An antibody Fv against the gp18 baseplate plug protein of cyanophage Pam3

Target, the Pam3 plug gp18 domain-containing protein: MQIIPFKEPAQWQEQIELDNQTFVLSFRWNAMNEYWVMDILTRDLVPIILGIKVVANYNLTSQYVNDGKPTGDIVCQNIIGGEGKIQRLDMGEVTELIYYSLGEFA

Starting antibody: VH: QVQLQQPGAELVKPGASVKMSCKASGYTSSFSLDTWVKQRPGQGLEWIGDIYTKYGTANYNEKFKSKATLTVDTSSSTAYMQLRSLTSEDSAVYYCARLVVKKRYSATIEDYWGQGTSVTVSS VL: DIVLTQSPVSLAVSLGQRATISCRASESVMLPYVAYMYWYQQKPGQAPKLLIYRGSNLASGIPARFSGSGSRTDFTLTIHPVEADDVATYYCQQRVNGKATFGGGTKLEIK

Backbone model:
């Protein structure tokens, strides 16, 4: 498994290697409805999946069938145990974002 | 070094309320989860509820939802539990604990416990 | 609520031997891939102390002779070798979906 780094600004992006493929993850805080939105793009910024709501204790990507998505799972999980709602500054404190490779939990 | 201070004993009458404190000292982390646990004499541990110190949002065991209220005062680093409508079934030791997340390459958890408050409900 | 059933209720183990304590959950404590299962030690007259967090992770300052294993619904605390200082009651706890429950406890004695 691989920890996906998370940052404090309300909008930011990062390039990351997931199972030897390069992706760009883009994050923005929806202040009106109070949740993070994640977009997954190719290294060339071509959209793969847009508008993923970040919810704790949930596999964020398993429900999508989009071509080119990461083969594993991106999961937001509570560090101790808790509910699925996430405050803007919770990442790294209350919750963490983890990538699990395909078959890691067969 | 985190230390949690609880009052040692509370003697109360049936039907009354009691509010007990759990004061943290030596705290070095901005995030923690405070948990409250009941233990009657000779019996096991019972989870009452949790409260995140940063937000003051509490989660309760359904059994205790009408009995207990959890609050925090972040300025004094003190958690509180109020028990209401006391009966002899509420006579127990009540522990507070603080679960602290250490921020490194992977999240690790440390726990700190108060010594417990012994509540006696007698007529 | 997730019910945790510990077995045995009590056990006696000779010094230097292995103690095995089981905790069975009424439903999975994985969410989705993390086991939110915890083990606590409580010596008489003392507050509980965390031994194992999230299934198998050893808490800070806990000797390596304590270990946790298992997944989904079946979890085990193992103490090997057992020492005199290990006389205590042991509790499992789950923390799935922000609500916790404890097992009934297992009392360990030296034979």
């Amino acid at each position: 498994m691989q920890i996906i780094p998370f940052k404090e600004p309300a909008q930011w992006q990062e390039q990351i290697e997931l199972d030897n493929q390069t992706f760009v993850l883009s994050f923005r805080w929806n202040a009106m409805n109070e949740y993070w939105v994640m977009d997954i793009l190719t290294r060339d910024l071509v959209p793969i999946i847009l508008g993923i709501k970040v919810v704790a204790n949930y596999n964020l990507t398993s429900q999508y069938v989009n071509d080119g998505k990461p083969t594993g799972d991106i999961v937001c999980q509570n560090i101790i145990g808790g509910e699925g709602k996430i405050q803007r500054l919770d990442m790294g404190e209350v919750t963490e974002l983890i990538y699990y490779s395909l078959g890691e939990f067969a | 070094q985190v230390q949690l201070q609880q009052p040692g004993a509370e003697l109360v009458k049936p039907g009354a309320s009691v509010k007990m404190s759990c004061k943290a000292s030596g705290y070095t982390s901005s995030f923690s989860l405070d948990t409250w646990v009941k233990q009657r004499p000779g019996q096991g541990l019972e989870w009452i509820g949790d409260i995140y110190t940063k937000y003051g949002t509490a989660n309760y065991n359904e059994k205790f939802k009408s009995k207990a209220t959890l609050t925090v005062d972040t300025s004094s680093s003190t958690a509180y539990m109020q028990l209401r409508s006391l009966t002899s079934e509420d006579s127990a030791v009540y522990y507070c604990a603080r679960l602290v997340v250490k921020k490194r390459y992977s999240a690790t958890i440390e726990d700190y416990w108060g010594q417990g408050t012994s509540v006696t409900v007698s007529s | 609520d997730i019910v945790l059933t510990q077995s045995p209720v009590s056990l006696a183990v000779s010094l230097g031997q292995r103690a095995t304590i089981s905790c069975r959950a009424s439903e999975s404590v994985m969410l989705p891939y993390v086991a939110y299962m915890y083990w606590y030690q409580q010596k008489p007259g003392q507050a509980p102390k965390l031994l194992i967090y999230r299934g198998s992770n050893l808490a800070s300052g806990i000797p390596a002779r304590f270990s946790g294993s298992g997944s989904r619904t079946d979890f085990t605390l193992t103490i090997h070798p057992v020492e005199a200082d290990d006389v205590a009651t042991y509790y499992c706890q789950q923390r799935v979906n922000g609500k916790a429950t404890f097992g009934g406890g297992t009392k360990l004695e030296i034979k």

The site centres on the target's I79, I80 and G81, where hydrophobic side chains and accessible backbone meet both antibody chains. On one side, the heavy chain faces a partly acidic loop holding the target's D90, E93 and V94. On the other, the light chain lies across strands carrying the target's N57, D73, V75 and Y100.

All structures and effects described here are computed predictions, not measurements. Numbering runs sequentially along each chain. Each step edits the reference, the best design so far.

The first step is heavy-chain Y55→A + light-chain G98→S. The tyrosine lies against the target's Q87 and hydrogen-bonds to D90, and the glycine pairs backbones with G82. Predicted binding is about unchanged. Alanine makes no lasting contact and serine only grazes the target's G82 and E83, so the original contacts appear dispensable.

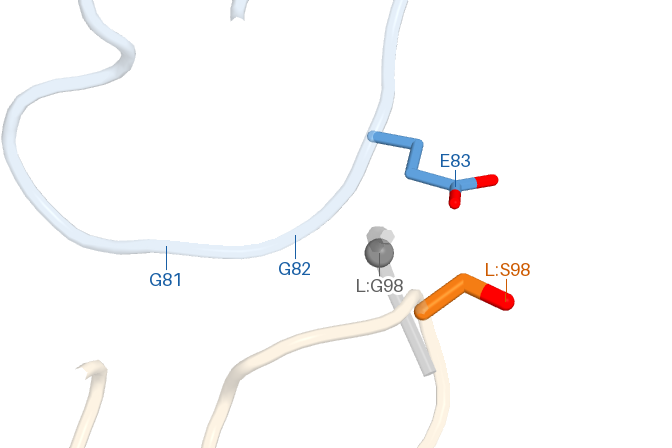
Light-chain G98→S beside target G81, G82 and E83, with the old side chain gray, the new one orange and the target blue. Throughout, dashed lines are the polar contacts of just the one model drawn; the text follows the consensus of the predictions, so the two can differ.

In heavy-chain L33→I + Y105→H, the leucine rests on the target's I80 and the tyrosine just reaches I3. The result is expected to be an equally strong binder. Both replacements reproduce the old contacts, which probably explains why.

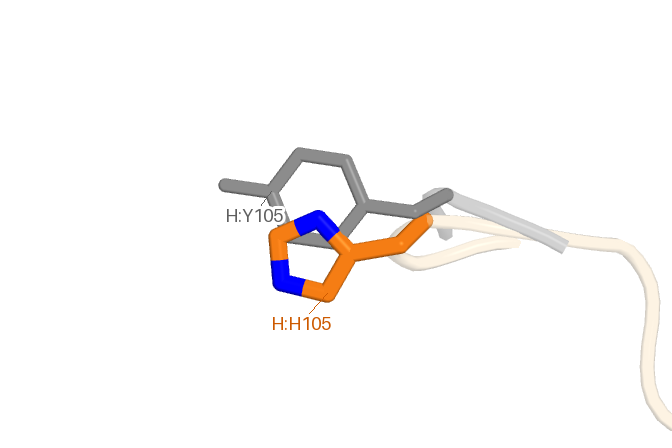
Heavy-chain Y105→H, with no target residue close enough to be drawn.

Heavy-chain F31→K + L99→W replaces a ring lying on the target's E93 and V94 and a leucine touching I80. This design is expected to be a weaker binder. Lysine forms a salt bridge with the target's E93 but leaves V94, while tryptophan finds no stable contact. The charge pair may not repay the lost hydrophobic packing, though either edit could be responsible.

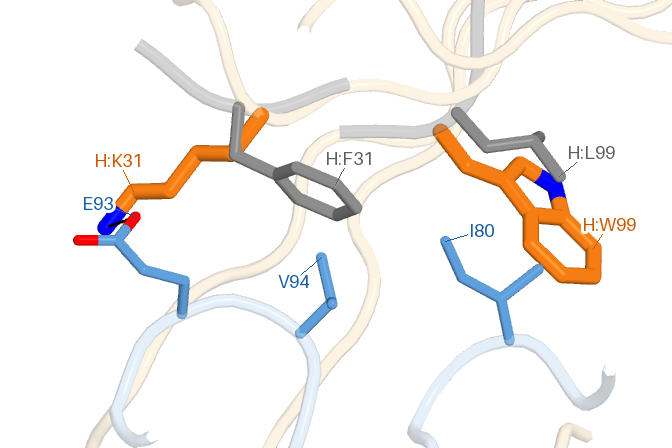
Heavy-chain F31→K + L99→W with target I80, E93 and V94.

Heavy-chain V101→P + Y105→G alters the third heavy-chain loop, where valine touches the target's I79 and I80 and tyrosine skims I3. A stronger binder is expected, and both edits enter the reference. Proline meets the target's I79, E93 and V94, while the glycine backbone hydrogen-bonds to the G92 backbone and to E96. Heavy-chain R104 also bonds to the backbone of target F6. Proline restricts a backbone and glycine frees it, so together they may let the loop settle against the target.

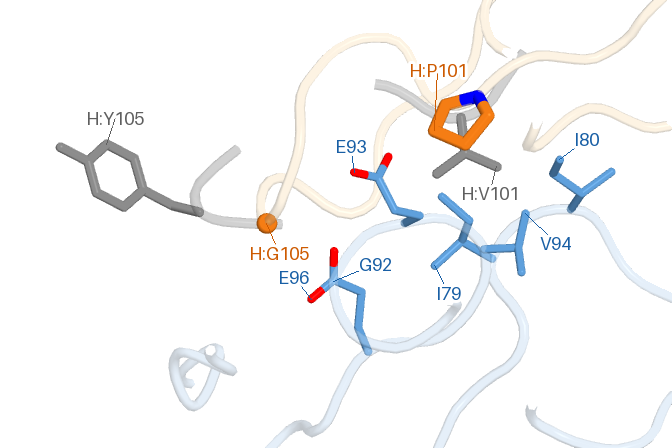
Heavy-chain V101→P + Y105→G, with the old binder laid onto the new pose, near target I79, I80, G92, E93, V94 and E96.

Next comes light-chain Y36→F + R54→Y. The tyrosine hydrogen-bonds to the target's N57 and the N78 backbone, and the arginine to the I79 backbone. The pair is expected to make a weaker binder. The new light-chain Y54 keeps the arginine's contacts, but phenylalanine, lacking a hydroxyl, loses its bonds and only brushes the target. That hydroxyl is the likelier cause, although the lost positive charge may also matter.

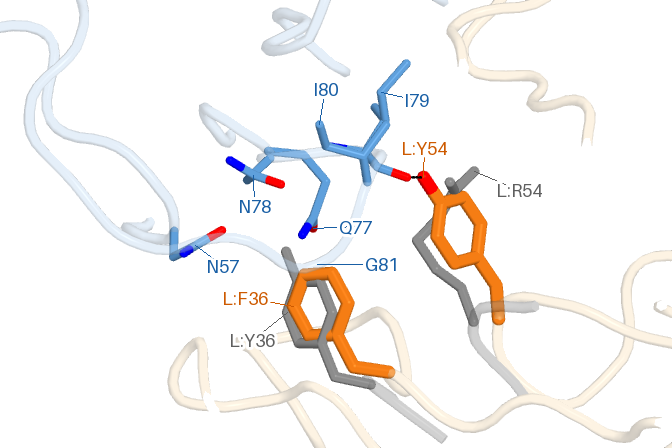
Light-chain Y36→F + R54→Y with target N57 and Q77 through G81.

Heavy-chain L33→Y + light-chain P32→V changes a leucine on the target's I80 and a proline on N57 and V75. The design is expected to be a stronger binder and becomes the reference. Tyrosine stays on the target's I80 and adds a hydrogen bond to N78, while valine sits against Y58 and V75. A ring with a polar tip plausibly suits this mixed surface, but the valine may share the credit.

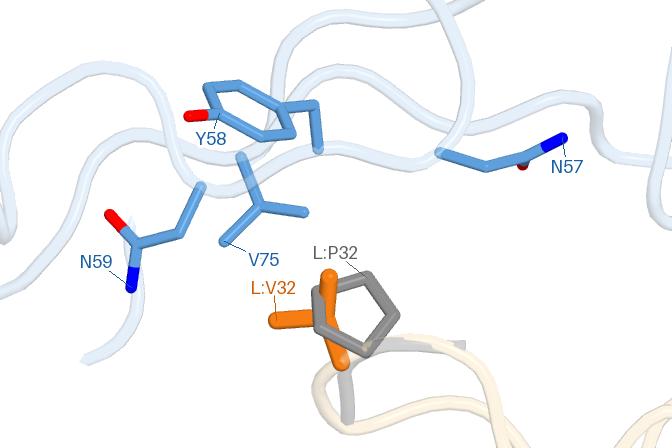
Light-chain P32→V with target N57, Y58, N59 and V75.

Light-chain Y33→Q + Y38→F replaces two tyrosines. The first bonds to the target's D73 and nestles among V75, Y100 and F105, and the second bonds to the I80 backbone. Here a weaker binder is expected. Glutamine retains only the target's F105, and phenylalanine loses the backbone bond. A flexible polar side chain probably covers the hydrophobic patch less well than a ring.

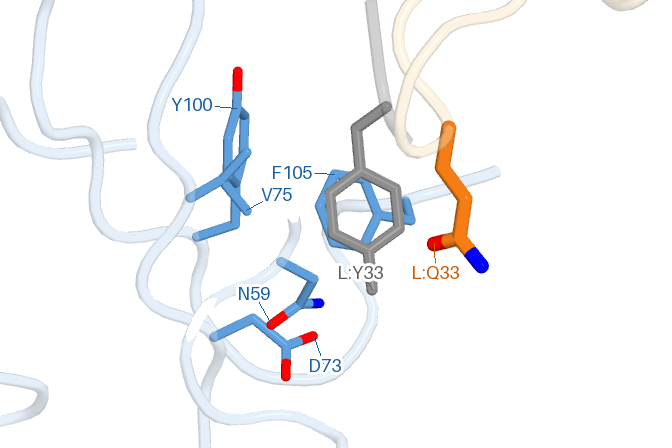
Light-chain Y33→Q with target N59, D73, V75, Y100 and F105.

In heavy-chain A107→L + light-chain V34→M, both old residues make only glancing contact, alanine with the target's I3, I79 and E96, and valine with Q77 and Y100. This variant is expected to be a stronger binder, and both edits are carried forward. Leucine reaches the target's M1, I3, E96 and I98, and methionine lies along Q77 and I79. The longer nonpolar side chains seem to fill space that was left open.

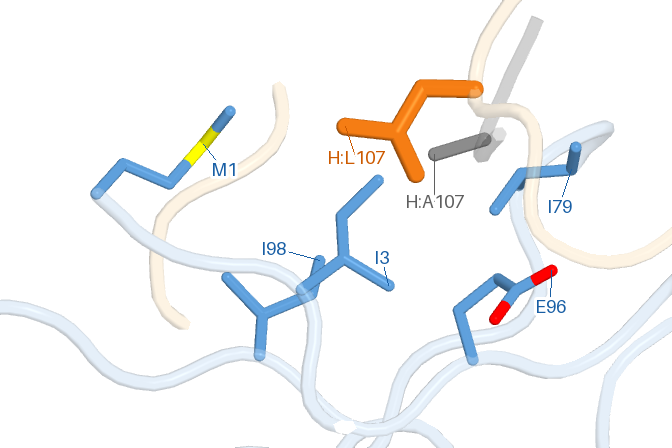
Heavy-chain A107→L with target M1, I3, I79, E96 and I98.

Heavy-chain Y33→H + light-chain L31→V follows. The tyrosine bonds to the target's N78 and covers I80, G82 and V94, while the leucine touches N57 and bonds through its backbone to Q77. The expectation is a weaker binder. Valine preserves the leucine's contacts, but histidine keeps only the target's I80, which points to the smaller ring's shorter reach.

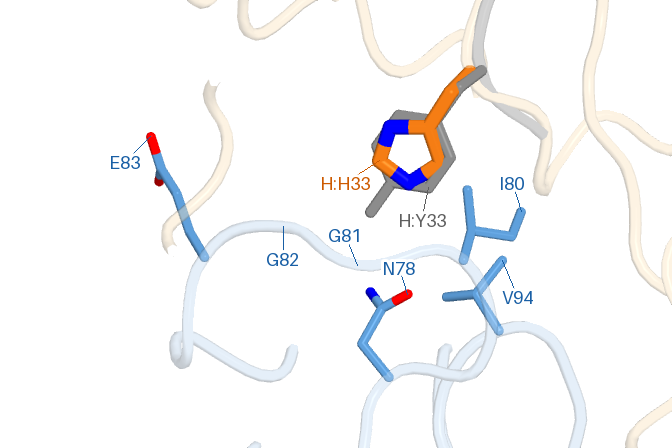
Heavy-chain Y33→H with target N78, I80 through E83, and V94.

Heavy-chain R104→Y + light-chain R54→Y exchanges two arginines. The first forms salt bridges with the target's E8 and E93 and bonds to the F6 and M91 backbones, and the second holds I79. This design is expected to be a much weaker binder. Heavy-chain Y104 loses the salt bridges and the bond to target M91, whereas light-chain Y54 again keeps its contacts. The larger drop than in the earlier step with light-chain R54→Y suggests that this acidic patch needs a positive partner, although neither edit is tested alone.

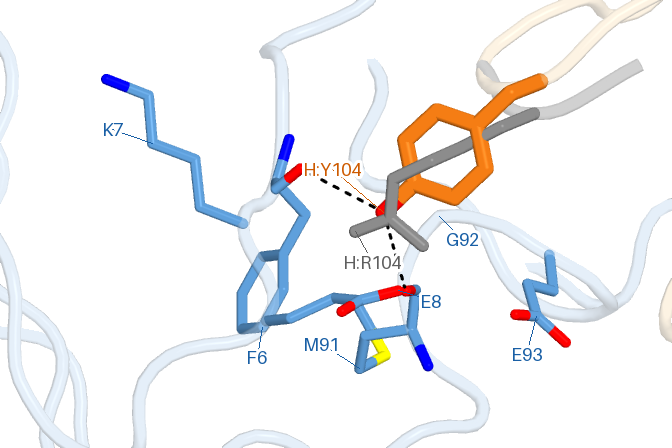
Heavy-chain R104→Y with target F6, K7, E8, M91, G92 and E93.

Heavy-chain S106→G + L107→I changes a serine that skims the target's I79 and E96 and the leucine spanning M1, I3, E96 and I98. No real change in binding is expected. The glycine backbone bonds to the target's E96, and isoleucine touches M1 and I79. Either hydrophobic shape may serve, or the new bond may offset lost packing.

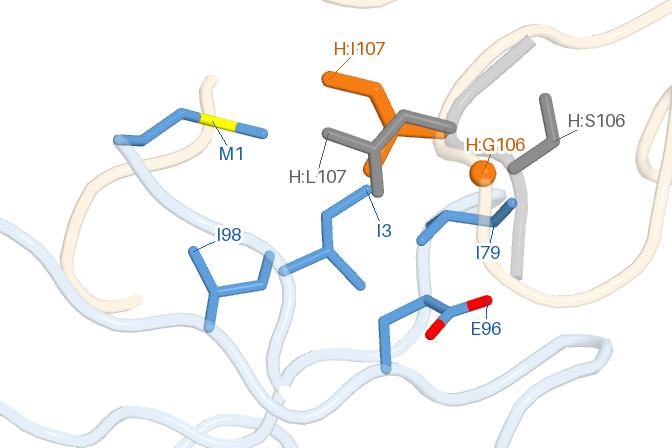
Heavy-chain S106→G + L107→I with target M1, I3, I79, E96 and I98.

In heavy-chain Y52→R + light-chain R95→E, the tyrosine bonds to the target's D90 and touches V94, and the arginine lightly meets I80 and G81. An equally strong binder is expected. The new arginine forms a salt bridge with the target's D90, and glutamate pairs backbones with G82. The salt bridge plausibly stands in for the ring's contacts.

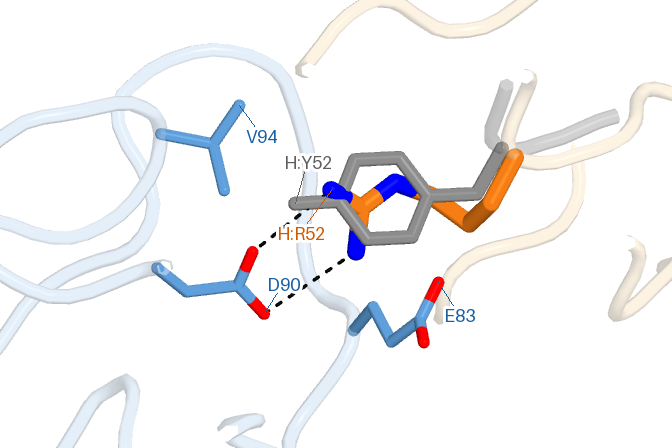
Heavy-chain Y52→R with target E83, D90 and V94.

Heavy-chain N59→A + G105→F replaces an asparagine at the fringe of the target's E83 and the glycine bonded to G92 and E96. Predicted strength stays about level. Alanine is out of contact, while phenylalanine keeps the backbone bonds and adds packing around the target's I3, P5 and F6. Neighbouring heavy-chain R104 loses its links to target F6 and E8, perhaps cancelling the gain. These backbone bonds evidently do not require glycine.

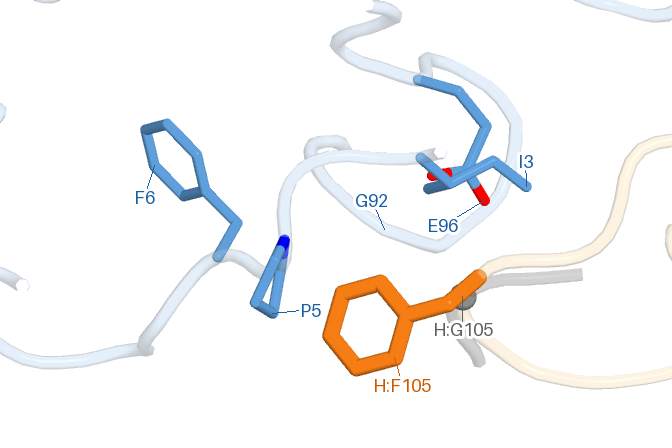
Heavy-chain G105→F with target I3, P5, F6, G92 and E96.

Light-chain V32→K + Y38→F alters the valine on the target's Y58, V75 and Q77 and the tyrosine bonded to the I80 backbone. The design is expected to be neither a stronger nor a weaker binder. Lysine stretches over the target's N57, Y58, N59 and V75, and phenylalanine rests on I80. The hydroxyl thus appears expendable, making light-chain Y33→Q the likelier cause of the earlier loss.

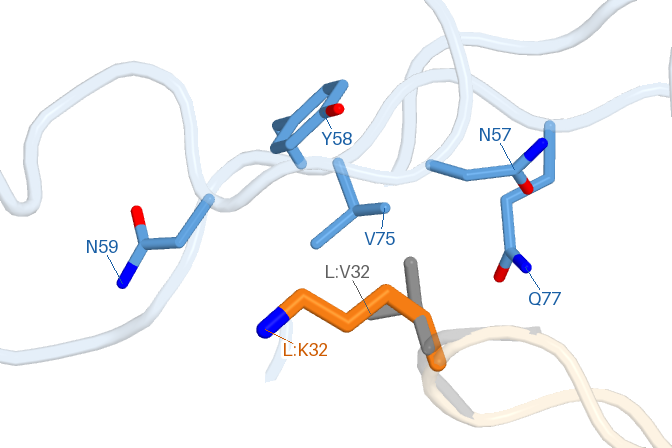
Light-chain V32→K with target N57, Y58, N59, V75 and Q77.

Heavy-chain N59→T + I109→T edits the asparagine near the target's E83 and an isoleucine against I79 and I80. A binder of similar strength is expected. Both threonines touch these residues only lightly. Other side chains still cover the target's isoleucines, which may explain the tolerance.

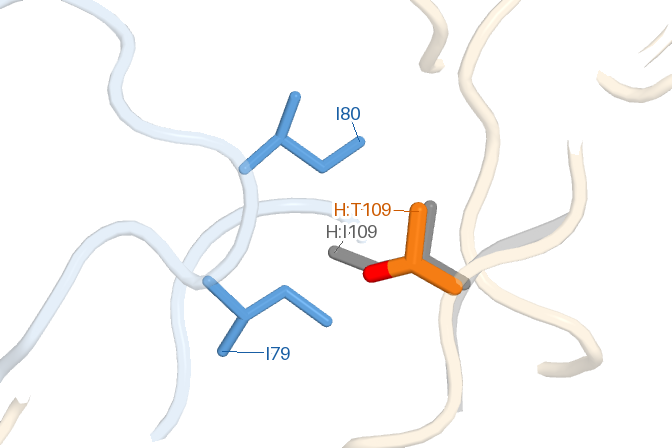
Heavy-chain I109→T with target I79 and I80.

Light-chain V32→Y + R95→N revisits the valine on the target's Y58, V75 and Q77 and the arginine near I80 and G81. Predicted binding hardly moves. Tyrosine reaches the target's V75 and Y100 and bonds to D73, while asparagine pairs backbones with G82. Light-chain Y33 loses its own bond to that aspartate, so one tyrosine seems merely to take over from the other.

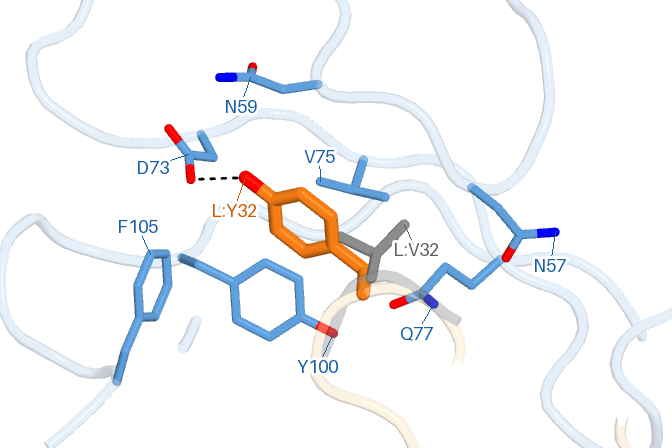
Light-chain V32→Y with target N57, N59, D73, V75, Q77, Y100 and F105.

Heavy-chain F31→D + S106→T replaces the ring on the target's L89, D90 and E93 and the serine skimming I79 and E96. The outcome is expected to be a weaker binder. Aspartate brings a like charge close to the target's E93, and threonine makes no lasting contact. Repulsion may contribute, but lysine at heavy-chain 31 also came with a loss, so the missing ring is the simpler shared explanation.

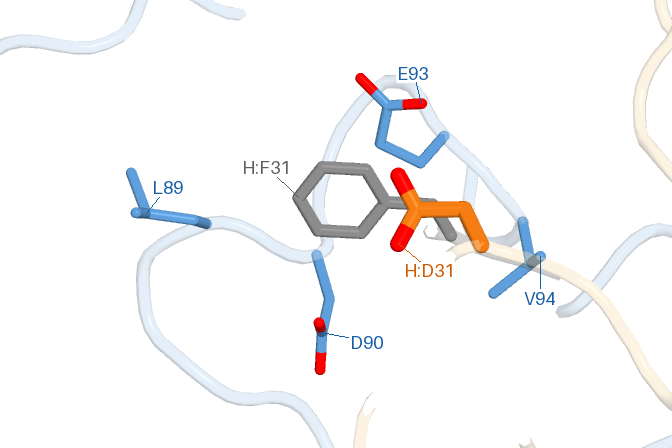
Heavy-chain F31→D with target L89, D90, E93 and V94.

The best design carries heavy-chain L33→Y + V101→P + Y105→G + A107→L and light-chain P32→V + V34→M. It is expected to be a much stronger binder than the starting antibody, and its interface is modelled with confidence.

Its sequence: VH: QVQLQQPGAELVKPGASVKMSCKASGYTSSFSYDTWVKQRPGQGLEWIGDIYTKYGTANYNEKFKSKATLTVDTSSSTAYMQLRSLTSEDSAVYYCARLVPKKRGSLTIEDYWGQGTSVTVSS VL: DIVLTQSPVSLAVSLGQRATISCRASESVMLVYMAYMYWYQQKPGQAPKLLIYRGSNLASGIPARFSGSGSRTDFTLTIHPVEADDVATYYCQQRVNGKATFGGGTKLEIK

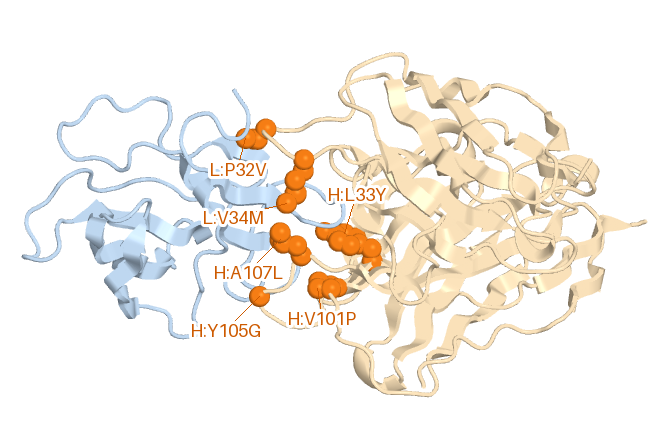
The final complex, with the target pale blue, the binder pale orange and side chains that differ from the start as orange spheres.

Because edits come in pairs, individual preferences remain inferences. Around the target's I79 and I80, the predictions favor hydrophobic cover from heavy-chain L99 and P101 and light-chain M34, together with tyrosines at heavy-chain 33 and light-chain 36 that also hydrogen-bond to target N78. On the flanks, they favor a ring at light-chain 33 for the target's V75, Y100 and F105, and leucine or isoleucine at heavy-chain 107 near the target's M1. Along the acidic loop, they favor arginine at heavy-chain 104, phenylalanine at heavy-chain 31 and backbone hydrogen bonds from heavy-chain 105.

Heavy-chain 55, 59 and 109 and light-chain 32, 38 and 95 appear more forgiving. The predictions argue against shrinking the ring at heavy-chain 33, replacing those at heavy-chain 31 or light-chain 33 with charged or polar side chains, and putting tryptophan at heavy-chain 99 or tyrosine at light-chain 54. They also favor keeping the hydroxyl of light-chain Y36 and, above all, the positive charge facing the target's E8 and E93.